The face of the target addressed here poses a mixed problem. Several acidic side chains sit close to exposed phenylalanines, so a binder has to answer negative charge and cover greasy rings within the same few strands. A charged side chain in the wrong place leaves a ring poorly covered, while a greasy one in the wrong place leaves an acid without a partner. The target is a Knr4/Smi1-like domain-containing protein from Pseudomonadota, and the binder is a minibinder of 94 residues. The structures are computed, and the changes in binding reflect how a structure prediction model rated each variant's interface; nothing was measured.

Target sequence: MKNSISDLINKNILDGSEVVISGEVNKEFVKKAESMLGVSFPPSYSSFIEKFGSIEIDNRSFAGLFENEVGQDGDVVSFTLFQREDVGLPNKYIALDFQDGDYLLCIDTSIVNNENEYPVVLVNPDSLESHKVNDSFYDYITEYLDA

Starting design: EEPARVRLIGFMTVRDRDGELVRVRRFLVEQDGVRVEVLVPVAFADVHRLRLRLIRIDGEVHVEITDPDGNVVVVPADRTVYVRGLLYGARIVR

In the starting model, the binder's first strand did much of the work. Its Arg5 and Arg7 formed salt bridges with the target's Asp126, Leu8 lay against Phe79 and Phe82, Ile9 covered Phe98, and Thr13 hydrogen-bonded to Glu56. On neighbouring strands, Arg25 paired with Asp73 and Arg35 with Asp102. Val47 and His48, in a loop, reached Phe82. Each round below changed two binder residues in the best design so far.

The first round combined valine 74 to threonine, on strand 6, with glycine 89 to alanine, on strand 8. Neither original residue had a steady contact with the target. The variant ranked level with the starting design, which stayed the best so far. The new residues made no steady contact either, so a small predicted effect is what one would expect from positions away from the interface.

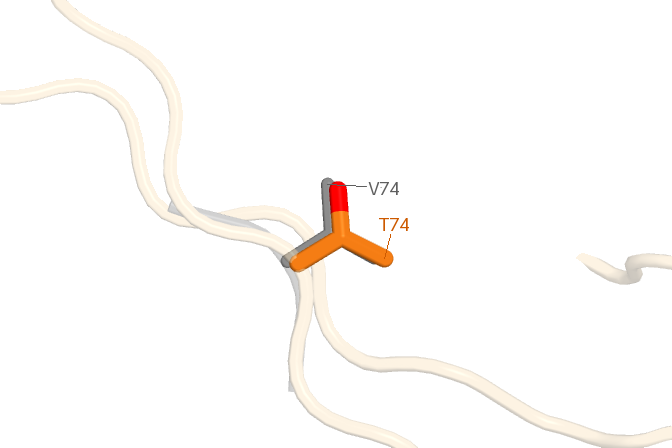
Valine 74 to threonine, with the old side chain in gray and the new one in orange (target residues are blue in these close-ups, but none is near enough to be drawn here). Each close-up shows one of several predicted models, with close polar atoms joined by dashes; the text follows the consensus of the predictions, so the two can differ.

The next round paired leucine 8 to phenylalanine with arginine 23 to glutamate. Leu8 rested on the target's Phe79 and Phe82, and its backbone hydrogen-bonded to Gln83; Arg23, on strand 2, lay against Phe66. This variant was less likely to bind, by the model, and was not kept. The prediction gave no trustworthy placement for either new side chain. One plausible factor is the negative charge of Glu23 on an already acidic site, though the two mutations cannot be separated.

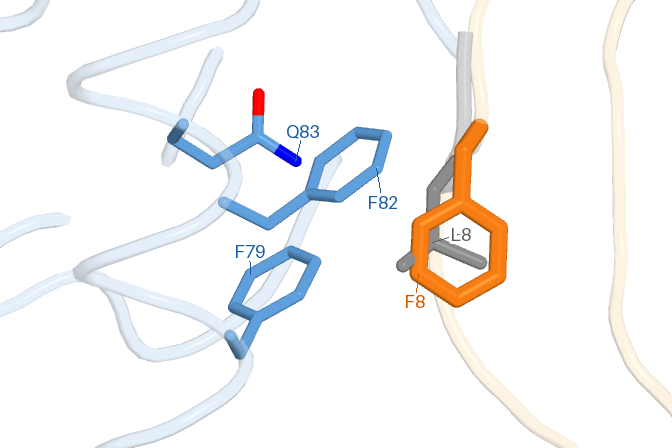
Leucine 8 to phenylalanine, near the target's Phe79, Phe82 and Gln83.

Methionine 12 to glutamine was then tried with histidine 48 to alanine. Met12, on strand 1, had only slight contact with Glu56 and Asn59, whereas His48 packed against Phe82 and Glu85 and hydrogen-bonded to Glu85. There was no real change in predicted binding, and the best design so far stood. Gln12 still made only marginal contact, and Ala48 made none that lasted. Losing the histidine's contacts at no visible cost suggests that they carried little weight in the model.

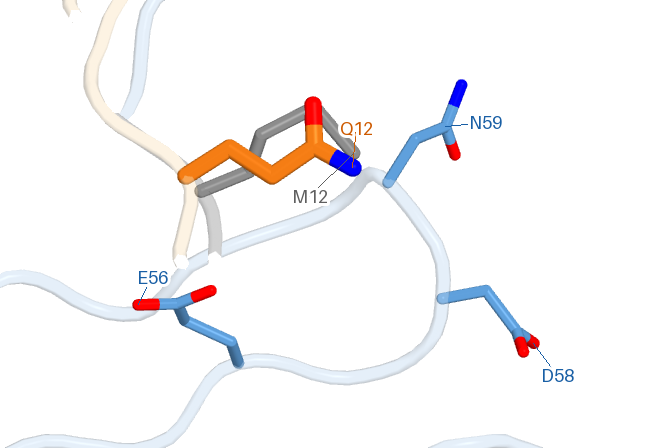
Methionine 12 to glutamine, near the target's Glu56, Asp58 and Asn59.

Another round changed valine 6 to alanine and isoleucine 9 to glutamine, both on strand 1. Val6 barely reached Asp86, while Ile9 packed against Phe98 and Gly101. The pair was predicted to destabilize the complex, and it was dropped. Neither new residue could be placed with confidence. Glutamine is polar and a poorer match than isoleucine for a phenylalanine ring, which may have contributed.

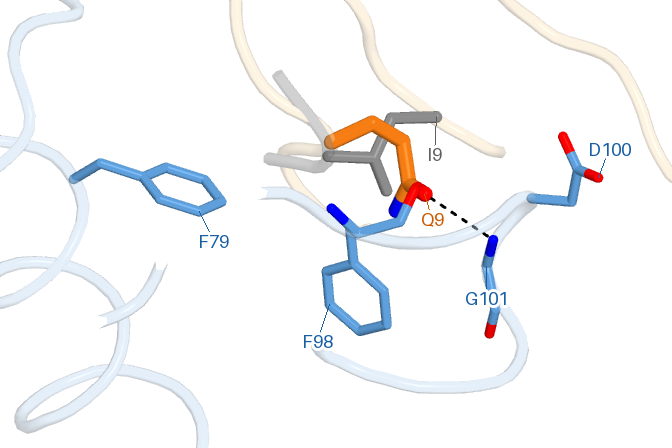
Isoleucine 9 to glutamine, near the target's Phe79, Phe98, Asp100 and Gly101.

Attention returned to the loop with valine 47 to aspartate and histidine 48 to aspartate. Val47 touched Phe82; His48 touched Phe82 and Glu85, with a hydrogen bond to the latter. By the model, the variant was about as likely to bind as its parent, which was retained. Asp47 lost its contact and Asp48 kept only Phe82. Two added negative charges near Glu85 might have been expected to hurt, and the contacts do not explain why they did not.

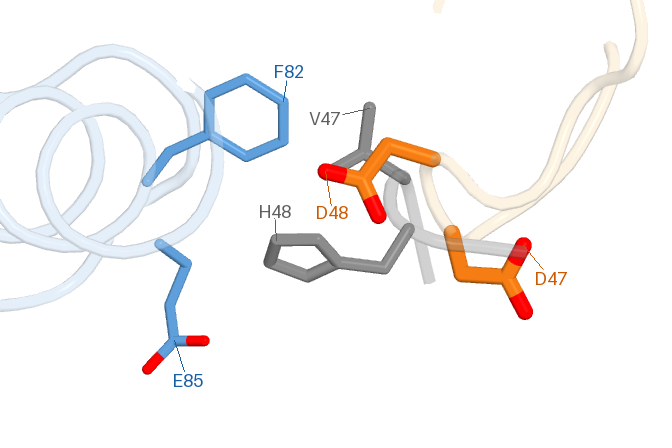
Valine 47 to aspartate and histidine 48 to aspartate, near the target's Phe82 and Glu85.

Next came leucine 8 to methionine together with methionine 12 to glutamate. Leu8 still covered Phe79 and Phe82, and Met12 still grazed Glu56 and Asn59. The result was a predicted loss, so neither mutation was carried forward. Yet the listed contacts were the same as before at both positions. Placing Glu12 beside the target's Glu56 brings like charges together, which is a possible reason but not an isolated one.

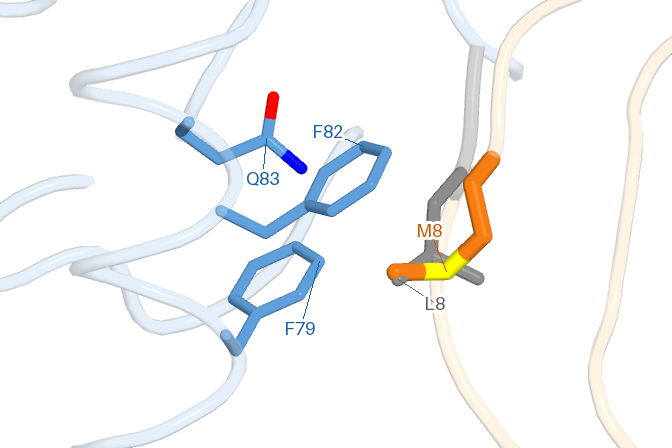
Leucine 8 to methionine, near the target's Phe79, Phe82 and Gln83.

Two positions on the same strand then received the same residue: leucine 8 to tyrosine and phenylalanine 11 to tyrosine. Leu8 had the contacts already described, and Phe11 packed against Asp73 and Gly74 while its backbone hydrogen-bonded to Ser61. The variant ranked far higher, and both tyrosines were carried forward in a new best design. Tyr8 kept the phenylalanine contacts and added a hydrogen bond to the backbone of Gly74; Tyr11 hydrogen-bonded to Ser54 and packed against Ser61 and Phe66. Tyrosine joins an aromatic ring to a polar hydroxyl, which probably suits this mixed surface, but the round does not show which tyrosine mattered more.

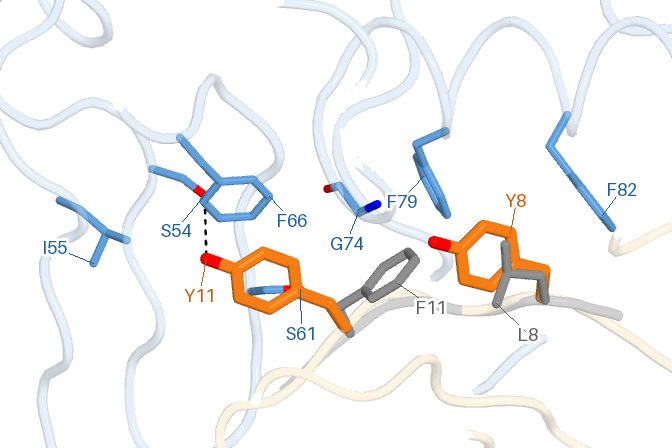
Leucine 8 to tyrosine and phenylalanine 11 to tyrosine, near the target's Ser54, Ser61, Phe66, Gly74, Phe79 and Phe82.

With the tyrosines in place, arginine 23 to glutamine was combined with arginine 35 to tryptophan. Arg23 now packed on Phe66 and hydrogen-bonded to Gln72 and to the backbone of Asp73. Arg35, on strand 3, held a salt bridge with Asp102 and a hydrogen bond to the backbone of Asp100. Predicted binding fell sharply, and the double-tyrosine design remained the best so far. Neither replacement made a steady contact. Both mutations removed positive charge from an acidic site, a likely cause of the loss, though their shares are unknown.

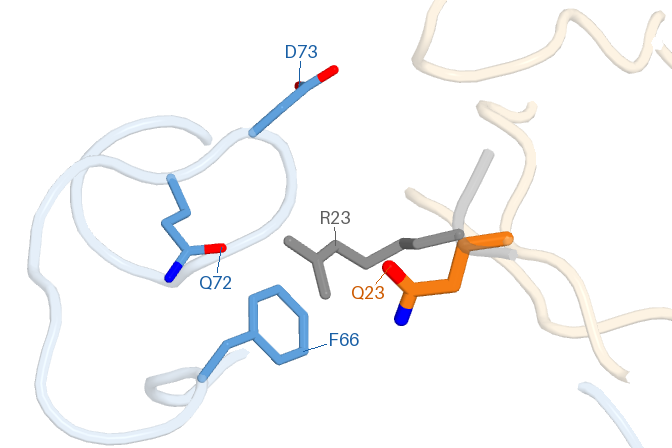
Arginine 23 to glutamine, near the target's Phe66, Gln72 and Asp73.

Tyrosine 8 to leucine, which restored the starting residue, was joined by isoleucine 9 to threonine. Tyr8 touched Phe79 and Phe82 and hydrogen-bonded to Gly74's backbone; Ile9 covered Phe98. This variant ranked lower and was set aside. Leu8 kept the phenylalanines but not the Gly74 bond, and Thr9 still packed on Phe98. The loss of tyrosine's hydroxyl and the smaller side chain at position 9 may each have played a part.

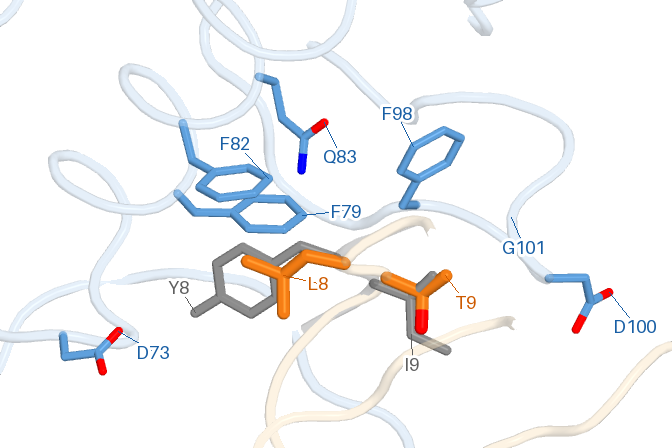
Tyrosine 8 to leucine and isoleucine 9 to threonine, near the target's Gly74's neighbour Asp73 and its Phe79, Phe82, Gln83, Phe98 and Gly101.

A subtler change at the same place, tyrosine 8 to phenylalanine, came with leucine 28 to threonine. Leu28, on strand 2, only brushed Asp100 and Gly101. The model again favored the parent, predicting weaker binding for the variant. Phe8 kept Phe82 but lost Phe79, Gly74 and the backbone bond to Gln83, while Thr28 brushed the same residues as Leu28. Phenylalanine retains the ring without the hydroxyl, so the polar group may be part of what tyrosine offers here.

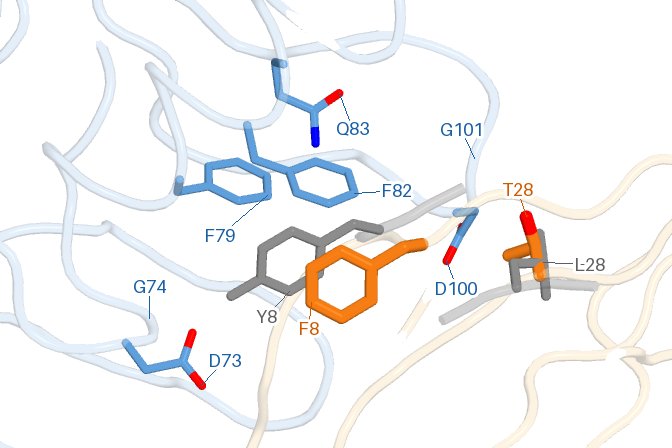
Tyrosine 8 to phenylalanine and leucine 28 to threonine, near the target's Gly74, Phe79, Phe82, Gln83, Asp100 and Gly101.

Both tyrosines were replaced in the following round, tyrosine 8 to glutamate and tyrosine 11 to phenylalanine. Tyr11 had been hydrogen-bonding to Ser54 and packing on Ser61, Phe66 and Gly74. The complex was predicted to be less stable, and the tyrosines stayed. Glu8 touched only Phe82, and Phe11 went back to Asp73 and Gly74. An acidic group is a poor partner for two phenylalanines on an acidic surface, which may explain some of the loss.

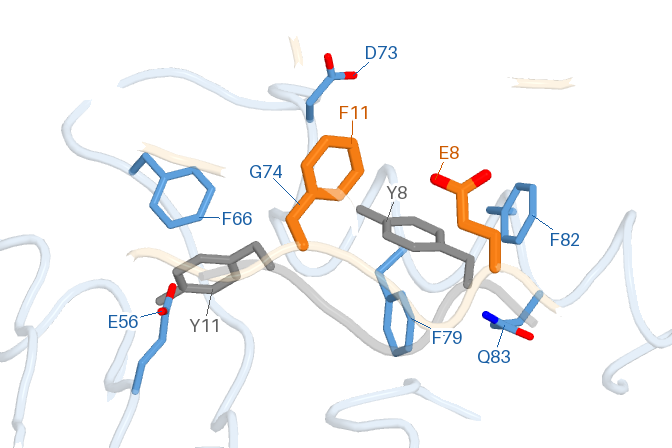
Tyrosine 8 to glutamate and tyrosine 11 to phenylalanine, near the target's Phe66, Asp73, Gly74, Phe79 and Phe82.

Arginine 23 to glutamine appeared again, this time beside leucine 28 to glutamine. Arg23 had its contacts with Phe66, Gln72 and Asp73, and Leu28 its light touch on Asp100 and Gly101. Once more the variant was less likely to bind, by the model, and the parent was kept. Gln28 gained a hydrogen bond to the backbone of Asp100, but Gln23 had no steady contact. The new bond evidently did not make up for the other changes, among which the lost positive charge is a reasonable suspect.

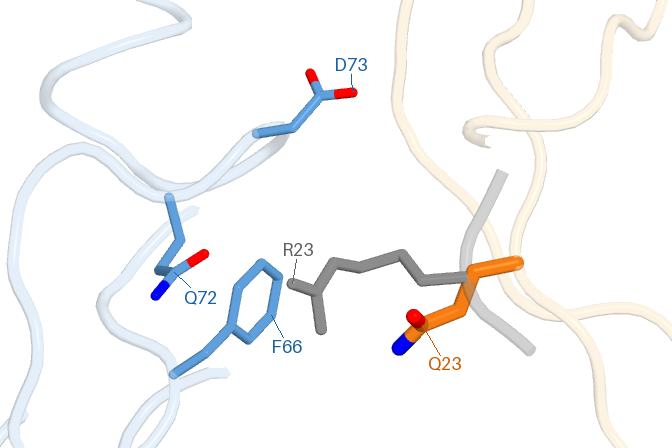
Arginine 23 to glutamine, here made alongside leucine 28 to glutamine, near the target's Phe66, Gln72 and Asp73.

Tyrosine 11 to phenylalanine was next tested with Tyr8 left intact, alongside histidine 48 to aspartate. His48 at this stage touched Phe82, Glu85 and Asp86. A predicted loss followed, and neither mutation was adopted. Phe11 packed on Asp73 and Gly74 without the bond to Ser54, and Asp48 had no steady contact. Phenylalanine cannot hydrogen-bond through its side chain, a plausible handicap in this polar spot, although the change at 48 may have contributed.

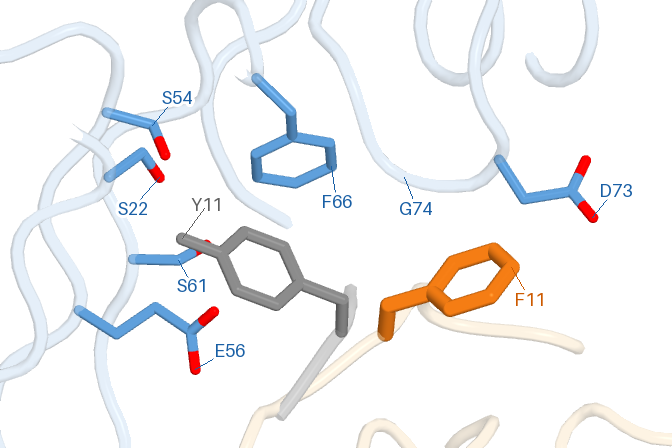
Tyrosine 11 to phenylalanine, near the target's Ser54, Ser61, Phe66, Asp73 and Gly74.

Tyrosine 8 to phenylalanine also returned, now with phenylalanine 44 to histidine. Phe44, in a loop, had only marginal contact with Asp73. The pair ranked below the best design so far, which did not change. Phe8 again held only Phe82, and His44 touched nothing steadily. This agrees with the earlier hint that a bare ring at position 8 is not enough, but again a second mutation was present.

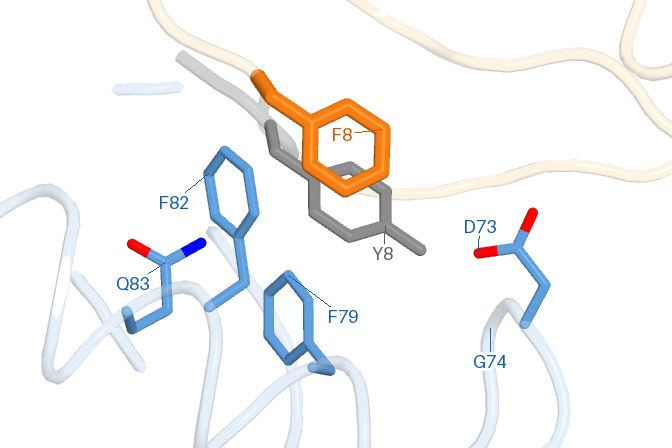
Tyrosine 8 to phenylalanine, near the target's Asp73, Gly74, Phe79, Phe82 and Gln83.

In another pairing, tyrosine 8 to leucine was made with histidine 48 to aspartate. The old residues had shared Phe82, with Tyr8 also on Phe79 and His48 also on Glu85. Predicted binding was weaker, and the mutations were discarded. Leu8 kept Phe82 and the backbone bond to Gln83, while Asp48 barely met Phe82. Leucine offers neither aromatic ring nor hydroxyl, which may be why it falls short of tyrosine.

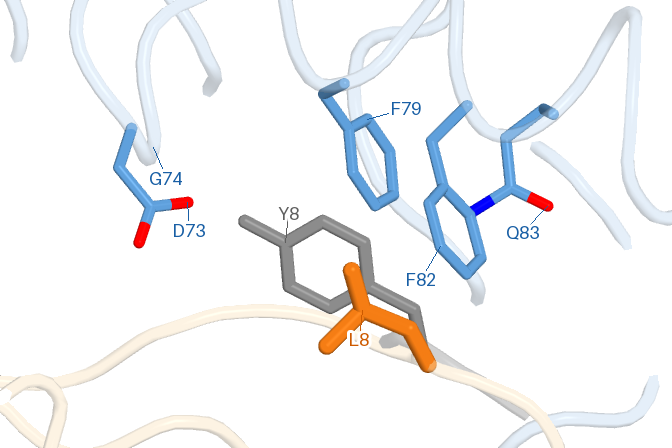
Tyrosine 8 to leucine, near the target's Gly74, Phe79, Phe82 and Gln83.

Tyrosine 8 to aspartate followed, together with phenylalanine 44 to leucine. Tyr8 still had its phenylalanine contacts and the Gly74 bond, and Phe44 its faint touch on Asp73. The variant was far less likely to bind, by the model, and was rejected. Neither new residue had a reliable position. A short, charged side chain cannot replace an aromatic one against Phe79 and Phe82, a probable contributor to the large drop.

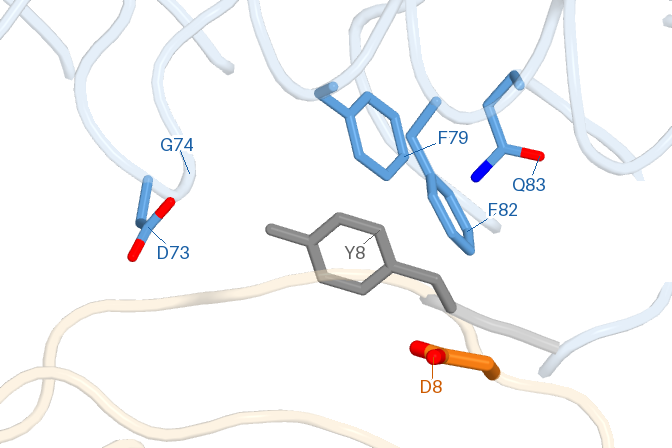
Tyrosine 8 to aspartate, near the target's Asp73, Gly74, Phe79, Phe82 and Gln83.

Tyrosine 11 to threonine was then paired with methionine 12 to histidine. Tyr11 had its bond to Ser54 and its packing on Ser61, Phe66 and Gly74; Met12 packed on Asn59. This was a plain predicted gain, and both mutations entered the best design so far. Thr11 hydrogen-bonded to Asp73 and packed on it, while His12 packed on Glu56 and Ser61. Both new side chains are polar and met polar residues, which may be why they suited this stretch. Tyr8 lost its hydrogen bond to Gly74 but kept both phenylalanines, so that bond was not indispensable.

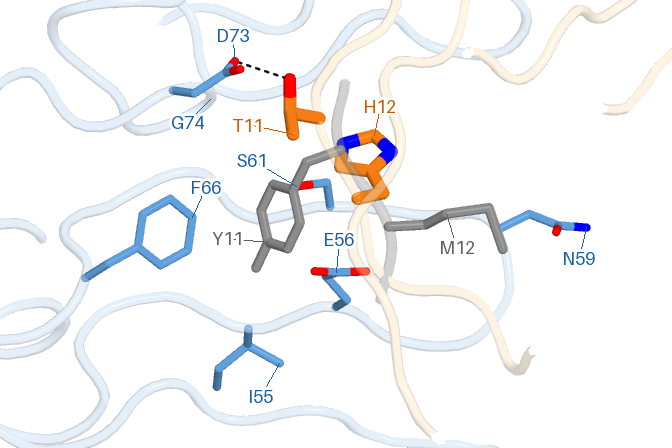
Tyrosine 11 to threonine and methionine 12 to histidine, near the target's Glu56, Asn59, Ser61, Phe66, Asp73 and Gly74.

That variant was the overall best. It differs from the starting design by Tyr8, Thr11 and His12, and it ranked far higher than the start, with a confidently predicted interface.

Final design: EEPARVRYIGTHTVRDRDGELVRVRRFLVEQDGVRVEVLVPVAFADVHRLRLRLIRIDGEVHVEITDPDGNVVVVPADRTVYVRGLLYGARIVR

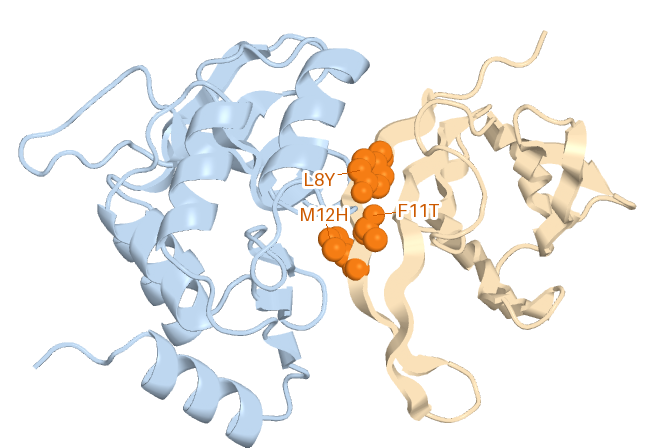
The whole final complex, with the target in pale blue, the binder in pale orange, and the side chains that differ from the start (Tyr8, Thr11 and His12) as orange spheres.

The predictions favor a binder whose first strand alternates between answering acids and covering rings. Position 8 wants tyrosine over Phe79 and Phe82: leucine, phenylalanine, glutamate and aspartate all ranked lower in its place, though always with a second mutation. Position 9 appears to want a greasy side chain against Phe98, since glutamine and threonine both came in losing pairs. At position 11, threonine beside Asp73 was favored over tyrosine, and tyrosine over phenylalanine, again only in pairs. Position 12 accepted histidine near Glu56, whereas glutamate there came with a loss.

Positive charge matters around these contacts. Arg23 and Arg35 are best kept, as every round that replaced either one lost ground, and none gave back a positive charge. Arg5, Arg7 and Arg25 pair with Asp126 and Asp73 in the final model and look worth keeping, but they were never tested. The loop at 47 and 48 seems more forgiving, since changes there alone made no clear difference. What to avoid, on this evidence, is acidic side chains facing the phenylalanines at position 8, and trading the arginines for neutral or acidic residues.